# Refining an antibody Fv against ribosomal protein uL29

The starting design is an antibody Fv that sits on a largely helical surface of the Mycoplasma large ribosomal subunit protein uL29.

Target sequence: MIKDLRGYETQEVKNMIIKLKAKLLENRFKLVQGELTNTAIFKETRRTIAQLLTILRERNEKLTAKDWQHYKEISDKKE

Starting design: VH: EVQLQQPGPVLVKPGASVRMSCKASGYTFTSHWMNWVKQSHGKSLEWIGIILTRVGYTKYNQKFKGKATLTVDTSSSTAYMELNSLTSEDSAVYYCTRALKGYYPSHAMDYWGQGTSVTVSS VL: DVVLTQTPLSLPVNIGDQASISCKSTKSILGGSPYTSLDWYLQKPGQSPQLLIYLISNRYSGVPDRFSGSGSGTDFTLKISRVEAEDLGVYYCFQVGSTRTFGSGTKLEIK

A model of the two together, with the target as the first chain:
């Protein structure tokens, strides 16, 4: 499971963490509003974030404020 | 045996949207990323994007950003691609294809669906 | 953008011949990097593509040993030591890096 995440460069790992954290928050709002039908996604998303954070730690990297800015630039292009 | 089942040919009008499915069987759906590939008439291949099936994280070819949307339903082991604002340039065969699970890298595409032929007619 | 140019576009052969297909990239593809890859696919007539070689030189499961991949930097080669009828079709290289790109294709056909 974690092995399929190790093949990505550090910036992509950071982008994945940030996007998944944002998705987790959005899904919590949907759950409160009764709009979410698949609640198992919370556990799997948190697990995947933990795996990605482990990869960053192994590479001696951390998320920073610059990483959030870089993600916003990329998401404007991808979405 | 691993299978990726895609629907047969579809005919759609310009400006419409189409959503096509990719039903996986014979393996654990959430253990592999899923790619989508376009094959235009005349045999050119283009990578559209990839989705991490267990959480829905997506990465797109810039050319298809805003055109294609990848989603999954893990409860039915099914990946989906939606194409919007269809034009004749979107007429092609579209494949779903599984990313190879291995120690490095998980980029190669080891099993392919049979493809869905999309024809956009005016 | 990375462009993969394959030569030749069409490769007529007799059964039993050796065949060699070139894939040339506009940007270097770093061999051994966990973030980059150069792969080869075959699309037989009327079929979906199938994986032959991944990560430059690794044969996918079930692929005969008459197929071999090699190369580095910008120049990559797929070789077939003794062509068989089942090898006919269109061969594509595929690169992974900051982008993902298919090559132009090489049709292997009988003389």
């Amino acid at each position: 499971m974690i092995k399929d995440l190790r093949g990505y460069e550090t910036q992509e790992v950071k982008n994945m963490i940030i996007k998944l954290k944002a998705k987790l928050l959005e899904n919590r709002f949907k759950l409160v509003q009764g709009e979410l039908t698949n609640t198992a996604i919370f556990k799997e998303t948190r697990r995947t974030i933990a795996q990605l954070l482990t990869i960053l730690r192994e590479r001696n990297e951390k998320l920073t404020a610059k990483d959030w800015q870089h993600y916003k630039e990329i998401s404007d292009k991808k979405e | 045996e691993v299978q990726l089942q895609q629907p047969g040919p579809v005919l759609v009008k310009p400006g419409a949207s189409v959503r096509m499915s990719c039903k996986a069987s014979g393996y654990t759906f959430t253990s592999h990323w899923m790619n989508w590939v376009k094959q235009s008439h005349g045999k050119s291949l283009e990578w559209i994007g990839i989705i991490l099936t267990r959480v829905g994280y997506t990465k797109y070819n810039q050319k298809f950003k805003g055109k294609a949307t990848l989603t999954v339903d893990t409860s039915s082991s099914t990946a989906y691609m939606e194409l919007n604002s269809l034009t004749s340039e979107d007429s092609a065969v579209y494949y779903c294809t599984r990313a190879l699970k291995g120690y490095y890298p998980s980029h190669a595409m080891d099993y392919w669906g049979q493809g869905t032929s999309v024809t956009v007619s005016s | 953008d990375v462009v993969l140019t394959q030569t030749p576009l069409s490769l007529p052969v007799n059964i039993g011949d050796q065949a060699s297909i070139s894939c040339k990239s506009t940007k270097s593809i770093l061999g051994g990097s966990p973030y980059t890859s150069l792969d080869w696919y075959l699309q037989k007539p009327g079929q979906s593509p199938q994986l032959l070689i991944y990560l430059i030189s690794n044969r996918y499961s079930g692929v005969p040993d008459r197929f071999s991949g090699s190369g580095s930097g910008t120049d990559f080669t797929l070789k077939i030591s003794r062509v068989e009828a089942e090898d006919l079709g269109v061969y594509y290289c595929f690169q992974v890096g900051s982008t993902r790109t298919f090559g132009s294709g090489t049709k292997l056909e009988i003389k």

All structures and binding outcomes here are computational predictions, not assay results. Binder residues are labelled VH or VL and numbered sequentially along each chain.

CDR-H2 supplies much of the interface. VH Arg54 forms salt bridges with target Asp4 and Glu44, while VH Val55 rests against target Leu20, Glu44 and Thr48. VH Tyr57 covers target Met16 and Lys19, VH Thr58 hydrogen-bonds to that lysine, and VH Lys59 pairs with target Glu12. VH Trp33, VH His107 and VL Tyr35 gather around target Tyr8.

## Trial 1: VH Val55Tyr

VH Val55Tyr is predicted to be strongly deleterious. The compact valine fits against target Leu20, Glu44 and Thr48, whereas the tyrosine variant cannot be placed on the target with confidence. An aromatic ring is probably too large for this space between helices.

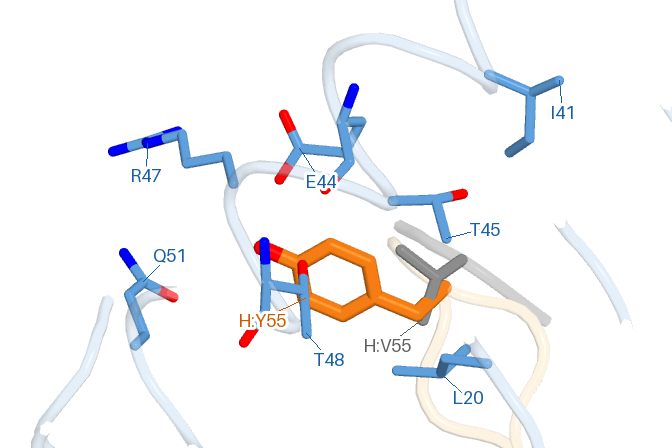
VH Val55Tyr is laid onto the earlier pose, with the old side chain gray, the new one orange and target residues, including Leu20, Glu44 and Thr48, blue. Each close-up shows one of several predicted models, with close polar atoms joined by dashes; the text counts only contacts that most of the models share.

## Trial 2: VH Thr58Phe/His107Asn

VH Thr58Phe/His107Asn underperforms the starting design in silico. Phenylalanine touches target Lys19 but loses the hydrogen bonding that threonine provides. Asparagine gives up the histidine's bond to the target Gly7 backbone and only grazes target Tyr8. Either loss could account for the decline.

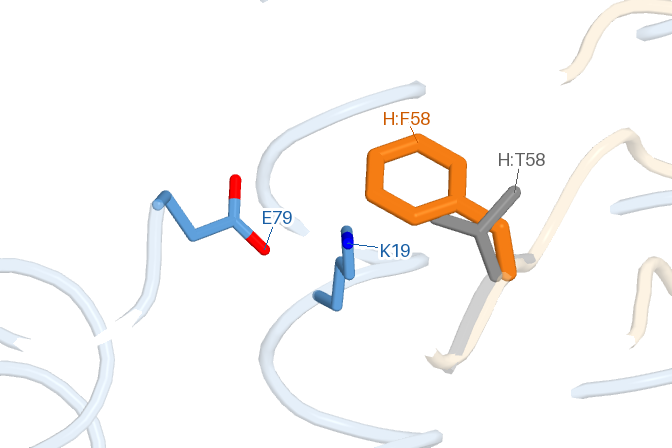
VH Thr58Phe is shown with target Lys19 and Glu79.

## Trial 3: VH Tyr57His/Tyr104Val and VL Pro34Asn

Combining VH Tyr57His/Tyr104Val with VL Pro34Asn brings a large predicted loss, and no reliable pose emerges. VH Tyr57 has the most to lose, since it hydrogen-bonds to target Glu12 and covers Met16 and Lys19. The other replaced residues only skim the target, although they may support loop shape.

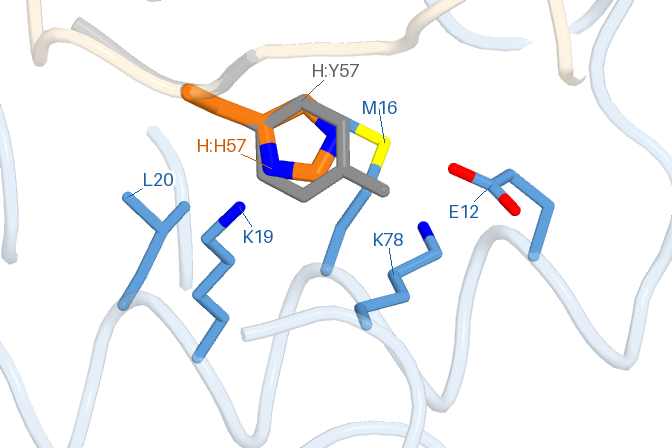
VH Tyr57His appears beside target Glu12, Met16, Lys19 and Leu20.

## Trial 4: VH Leu52Val/Gly102Lys and VL Tyr35Trp

With VH Leu52Val/Gly102Lys and VL Tyr35Trp, the modelled interaction gets much weaker and the pose becomes uncertain. VL Tyr35 lies along target Gly7 to Glu9 and hydrogen-bonds to target Arg59. Tryptophan is bulkier and lacks the hydroxyl, but its effect cannot be separated from those of the VH substitutions.

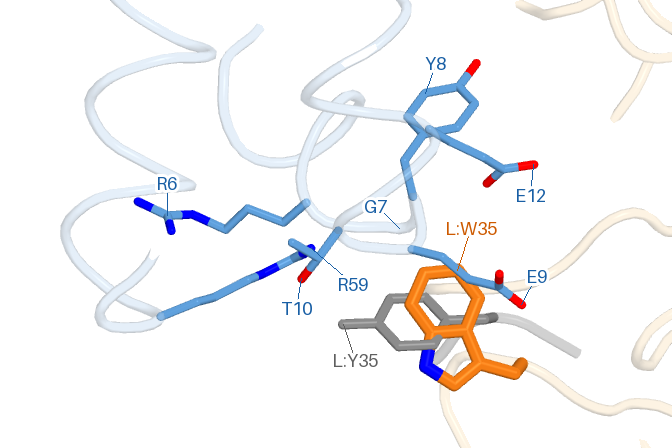
VL Tyr35Trp is drawn with target Gly7, Tyr8, Glu9 and Arg59.

## Trial 5: VH Trp33Leu/Ile50Met/Arg54Tyr

VH Trp33Leu/Ile50Met/Arg54Tyr is predicted to be very harmful and yields no trustworthy complex. It removes both the indole that covers target Asp4, Tyr8 and Met16 and the positive charge paired with target Asp4 and Glu44. These losses plausibly matter more than the change at the peripheral VH Ile50.

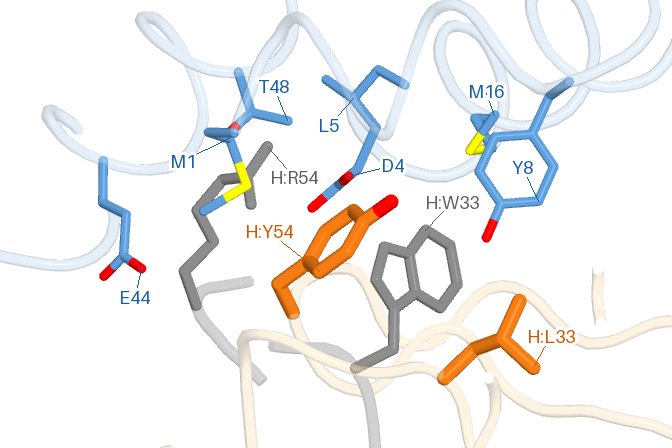
VH Arg54Tyr and Trp33Leu are shown with target Asp4, Tyr8, Met16 and Glu44.

## Trial 6: VH Ala99Arg

VH Ala99Arg gives a predicted gain over the starting design and is carried forward. Alanine at this CDR-H3 position makes no lasting contact. Arginine reaches target Asp4, lies against it and hydrogen-bonds to its backbone, as well as to target Tyr8. A long side chain rich in hydrogen-bond donors appears to span a gap that alanine leaves open.

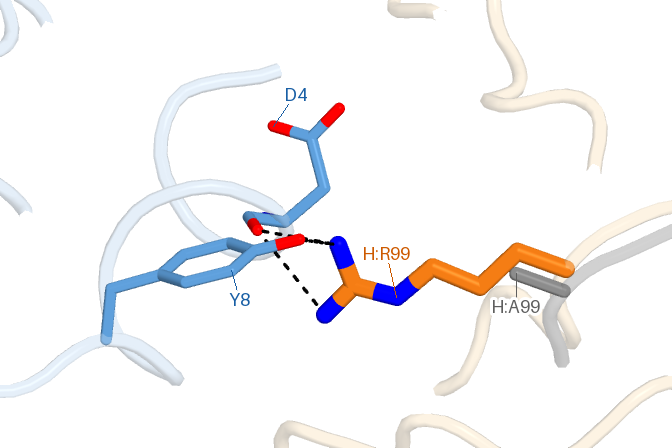
VH Ala99Arg appears with target Asp4 and Tyr8.

## Trial 7: VH Leu52Phe/Gly56Arg and VL Tyr35Val

Adding VH Leu52Phe/Gly56Arg and VL Tyr35Val to the best design so far is predicted to be strongly deleterious. Without a dependable pose, the cause is open. Valine cannot reproduce the tyrosine's hydrogen bond to target Arg59, and the larger VH residues may crowd CDR-H2 at positions that previously only brush the target.

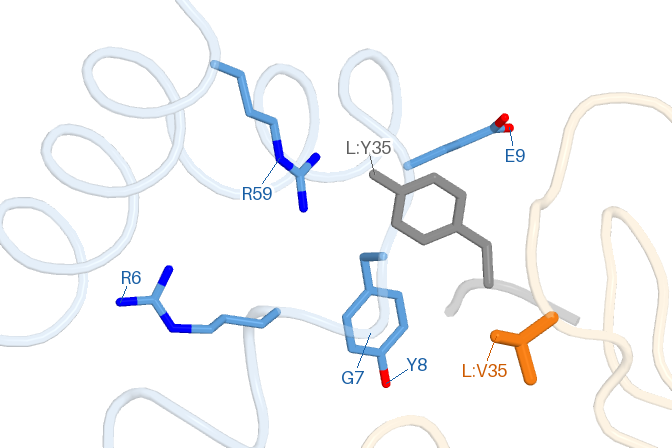
VL Tyr35Val is overlaid on the earlier pose near target Gly7, Tyr8, Glu9 and Arg59.

## Trial 8: VH Arg54Tyr/Gly56Glu/Pro105Gly

A large predicted loss follows VH Arg54Tyr/Gly56Glu/Pro105Gly, which finds no convincing placement. The variant lacks the arginine that pairs with target Asp4 and the proline ring that rests on target Arg6 and Gly7. Glycine may also loosen CDR-H3, though no single cause is isolated.

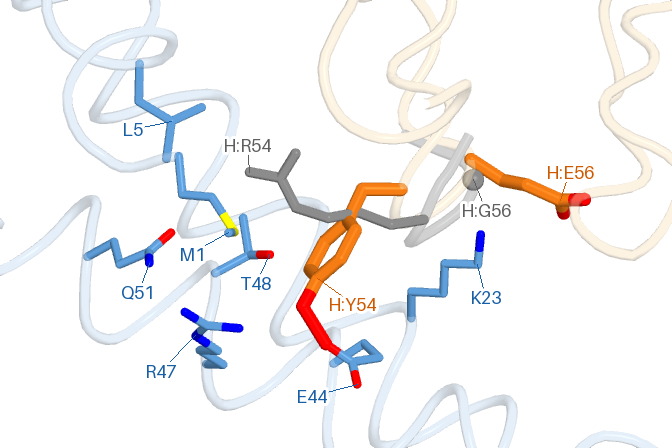
VH Arg54Tyr and Gly56Glu are drawn with target Met1, Lys23, Glu44 and Thr48.

## Trial 9: VH Gly56Arg/Tyr57Met and VL Pro34Leu

VH Gly56Arg/Tyr57Met with VL Pro34Leu underperforms severely in silico, leaving the pose unresolved. Methionine lacks the tyrosine's ring and its hydrogen-bonding hydroxyl near target Glu12. Every variant that replaces VH Gly56 fares poorly, which suggests that the loop needs glycine, but each also carries other substitutions.

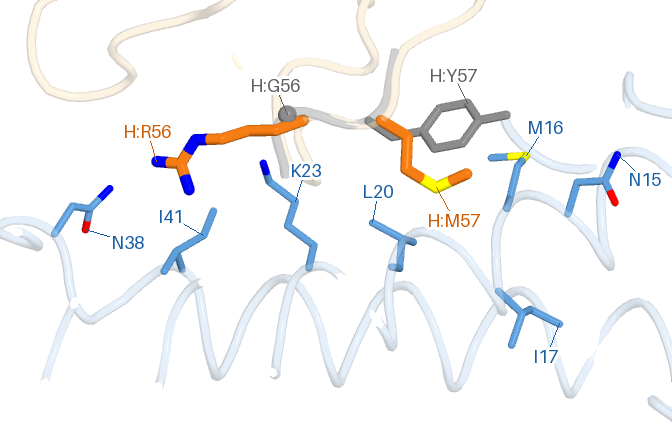
VH Tyr57Met and Gly56Arg are laid onto the earlier pose beside target Met16, Leu20 and Lys23.

## Trial 10: VH Arg54Lys

The modelled interaction gets weaker with VH Arg54Lys. Lysine lies against target Met1 and Glu44 but loses the salt bridge to target Asp4. The hydrogen bonds from VH Trp33 to target Asp4 and from VH Arg99 to target Tyr8 also disappear. Because the charge is unchanged, arginine's reach and broad guanidinium group seem to matter.

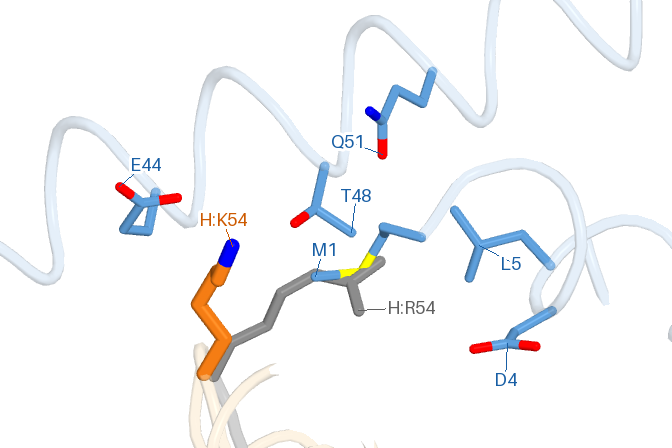
VH Arg54Lys is shown with target Met1, Asp4 and Glu44.

## Trial 11: VH Lys101Thr and VL Arg100Tyr

VH Lys101Thr with VL Arg100Tyr is predicted to be beneficial, and both join VH Ala99Arg in the best design so far. Direct contacts do not explain the gain. Neither residue at VH 101 holds the target steadily here, and both residues at VL 100 merely graze target Tyr8.

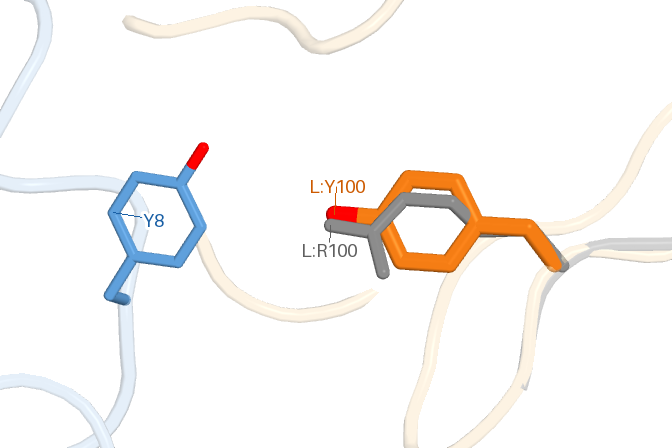
VL Arg100Tyr appears beside target Tyr8.

## Trial 12: VH Trp33Tyr/Tyr57Leu

VH Trp33Tyr/Tyr57Leu is predicted to be harmful relative to this updated design. The smaller ring at VH 33 touches target Met1 and Asp4 but loses Tyr8, Met16 and the hydrogen bond to Asp4. Leucine keeps the packing against target Met16, Lys19 and Leu20 without the bond to Glu12. The lost tryptophan is a likely contributor, though it is not tested alone.

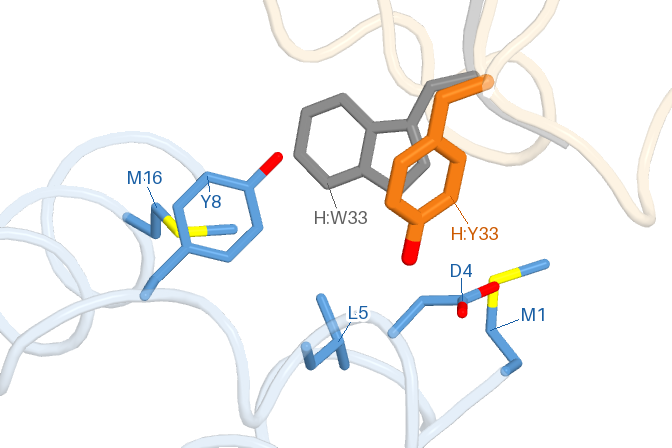
VH Trp33Tyr is drawn with target Met1, Asp4, Tyr8 and Met16.

## Trial 13: VH Gly102Asp

VH Gly102Asp is predicted to be roughly neutral and is not retained. Glycine only brushes target Lys3, and aspartate forms no steady contact despite its complementary charge. Meanwhile, VH Arg54 exchanges hydrogen bonds to target Thr48 and Gln51 for a salt bridge to Glu44, perhaps an even trade.

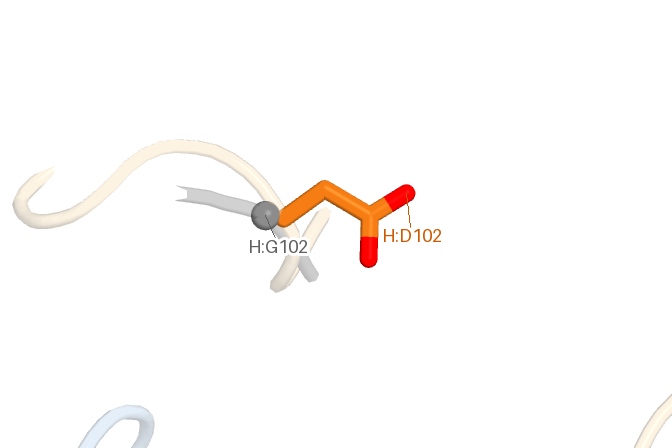
VH Gly102Asp is shown with no target residue close enough to draw.

## Trial 14: VH Ser31Asp/Tyr57Trp/Tyr103Glu

VH Ser31Asp/Tyr57Trp/Tyr103Glu outperforms the best design so far in silico and replaces it. Glutamate turns a glancing contact with target Lys3 into a salt bridge. Tryptophan loses the bond to target Glu12 but offers Met16, Lys19 and Leu20 a broader ring, while aspartate just reaches target Asp4.

Better packing or charge pairing may outweigh the lost hydrogen bonds, which include those from VH Trp33 to target Asp4 and from VH Arg99 to target Tyr8. The gain belongs to the substitutions as a group.

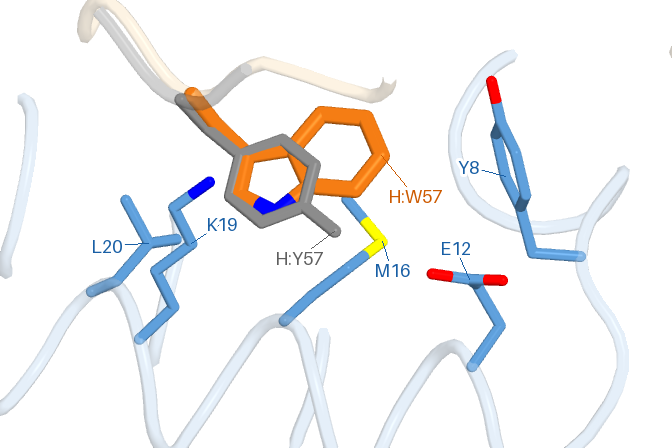
VH Tyr57Trp appears with target Glu12, Met16, Lys19 and Leu20.

## Trial 15: VH Glu103Gln

VH Glu103Gln leaves the modelled interaction about the same, so glutamate stays. Glutamine has a similar shape but no charge, and the salt bridge to target Lys3 fades to a slight touch. That bridge is therefore unlikely to be the main source of the preceding gain.

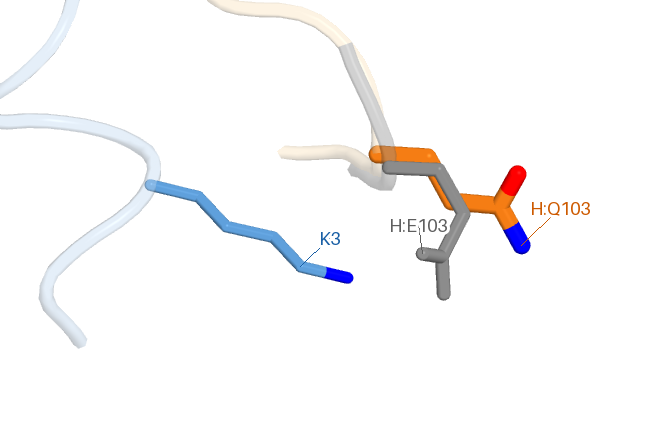
VH Glu103Gln is shown beside target Lys3.

## Trial 16: VH Leu100His/Gly102Asn and VL Tyr35Asn

VH Leu100His/Gly102Asn with VL Tyr35Asn produces a large predicted loss. VL Asn35 touches target Glu9 and bonds to its backbone, but gives up the tyrosine's contacts with target Gly7, Tyr8 and Arg59. The VH positions have little contact before or after, although VH Glu103 loses its salt bridge. Since that bridge appears dispensable, the missing ring or a disturbed CDR-H3 is the likelier cause.

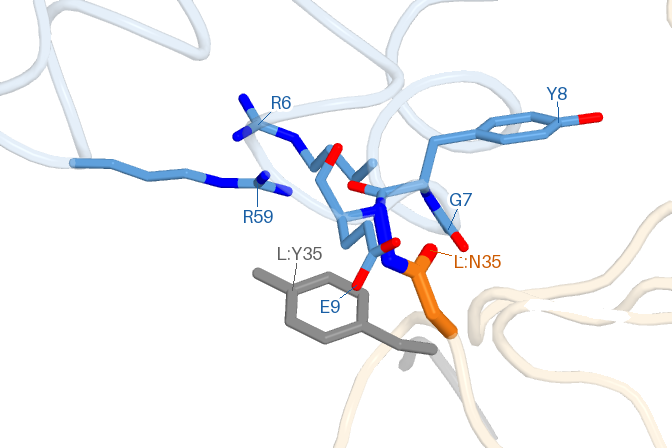
VL Tyr35Asn is drawn with target Gly7, Tyr8, Glu9 and Arg59.

## The final design and what the target wants

The best design overall comes from trial 14 and carries VH Ser31Asp/Tyr57Trp/Ala99Arg/Lys101Thr/Tyr103Glu with VL Arg100Tyr. It far outperforms the starting design in silico, and its interface is predicted with confidence.

Final design: VH: EVQLQQPGPVLVKPGASVRMSCKASGYTFTDHWMNWVKQSHGKSLEWIGIILTRVGWTKYNQKFKGKATLTVDTSSSTAYMELNSLTSEDSAVYYCTRRLTGEYPSHAMDYWGQGTSVTVSS VL: DVVLTQTPLSLPVNIGDQASISCKSTKSILGGSPYTSLDWYLQKPGQSPQLLIYLISNRYSGVPDRFSGSGSGTDFTLKISRVEAEDLGVYYCFQVGSTYTFGSGTKLEIK

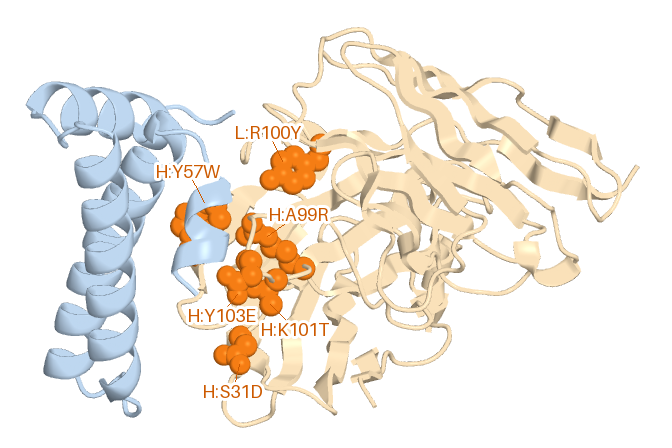
The final complex is shown with the target pale blue, the binder pale orange and the side chains that differ from the start as orange spheres.

Around target Asp4, the predictions favor hydrogen-bond donors with enough reach. VH Arg99, the only substitution predicted to help on its own, binds the backbone there, and VH Thr101 also bonds to this aspartate in the final model. Around target Tyr8, they favor keeping the rings of VH Trp33, VH His107 and VL Tyr35, with VH Pro105 against the neighboring target Arg6 and Gly7.

In CDR-H2, the predictions favor arginine over lysine at VH 54, near target Glu44, and a compact valine at VH 55. A large aromatic residue at VH 57 appears to suit the patch formed by target Met16, Lys19 and Leu20. VH Thr58 and VH Lys59 supply polar partners for target Lys19 and Glu12.

The clearest changes to avoid are a bulky ring at VH 55 and the loss of arginine at VH 54. Replacing VH Trp33, VH Gly56 or VL Tyr35 is also disfavored, although that evidence comes only from combined substitutions. Negative charge near target Lys3 is tolerated, but by itself adds little to predicted binding.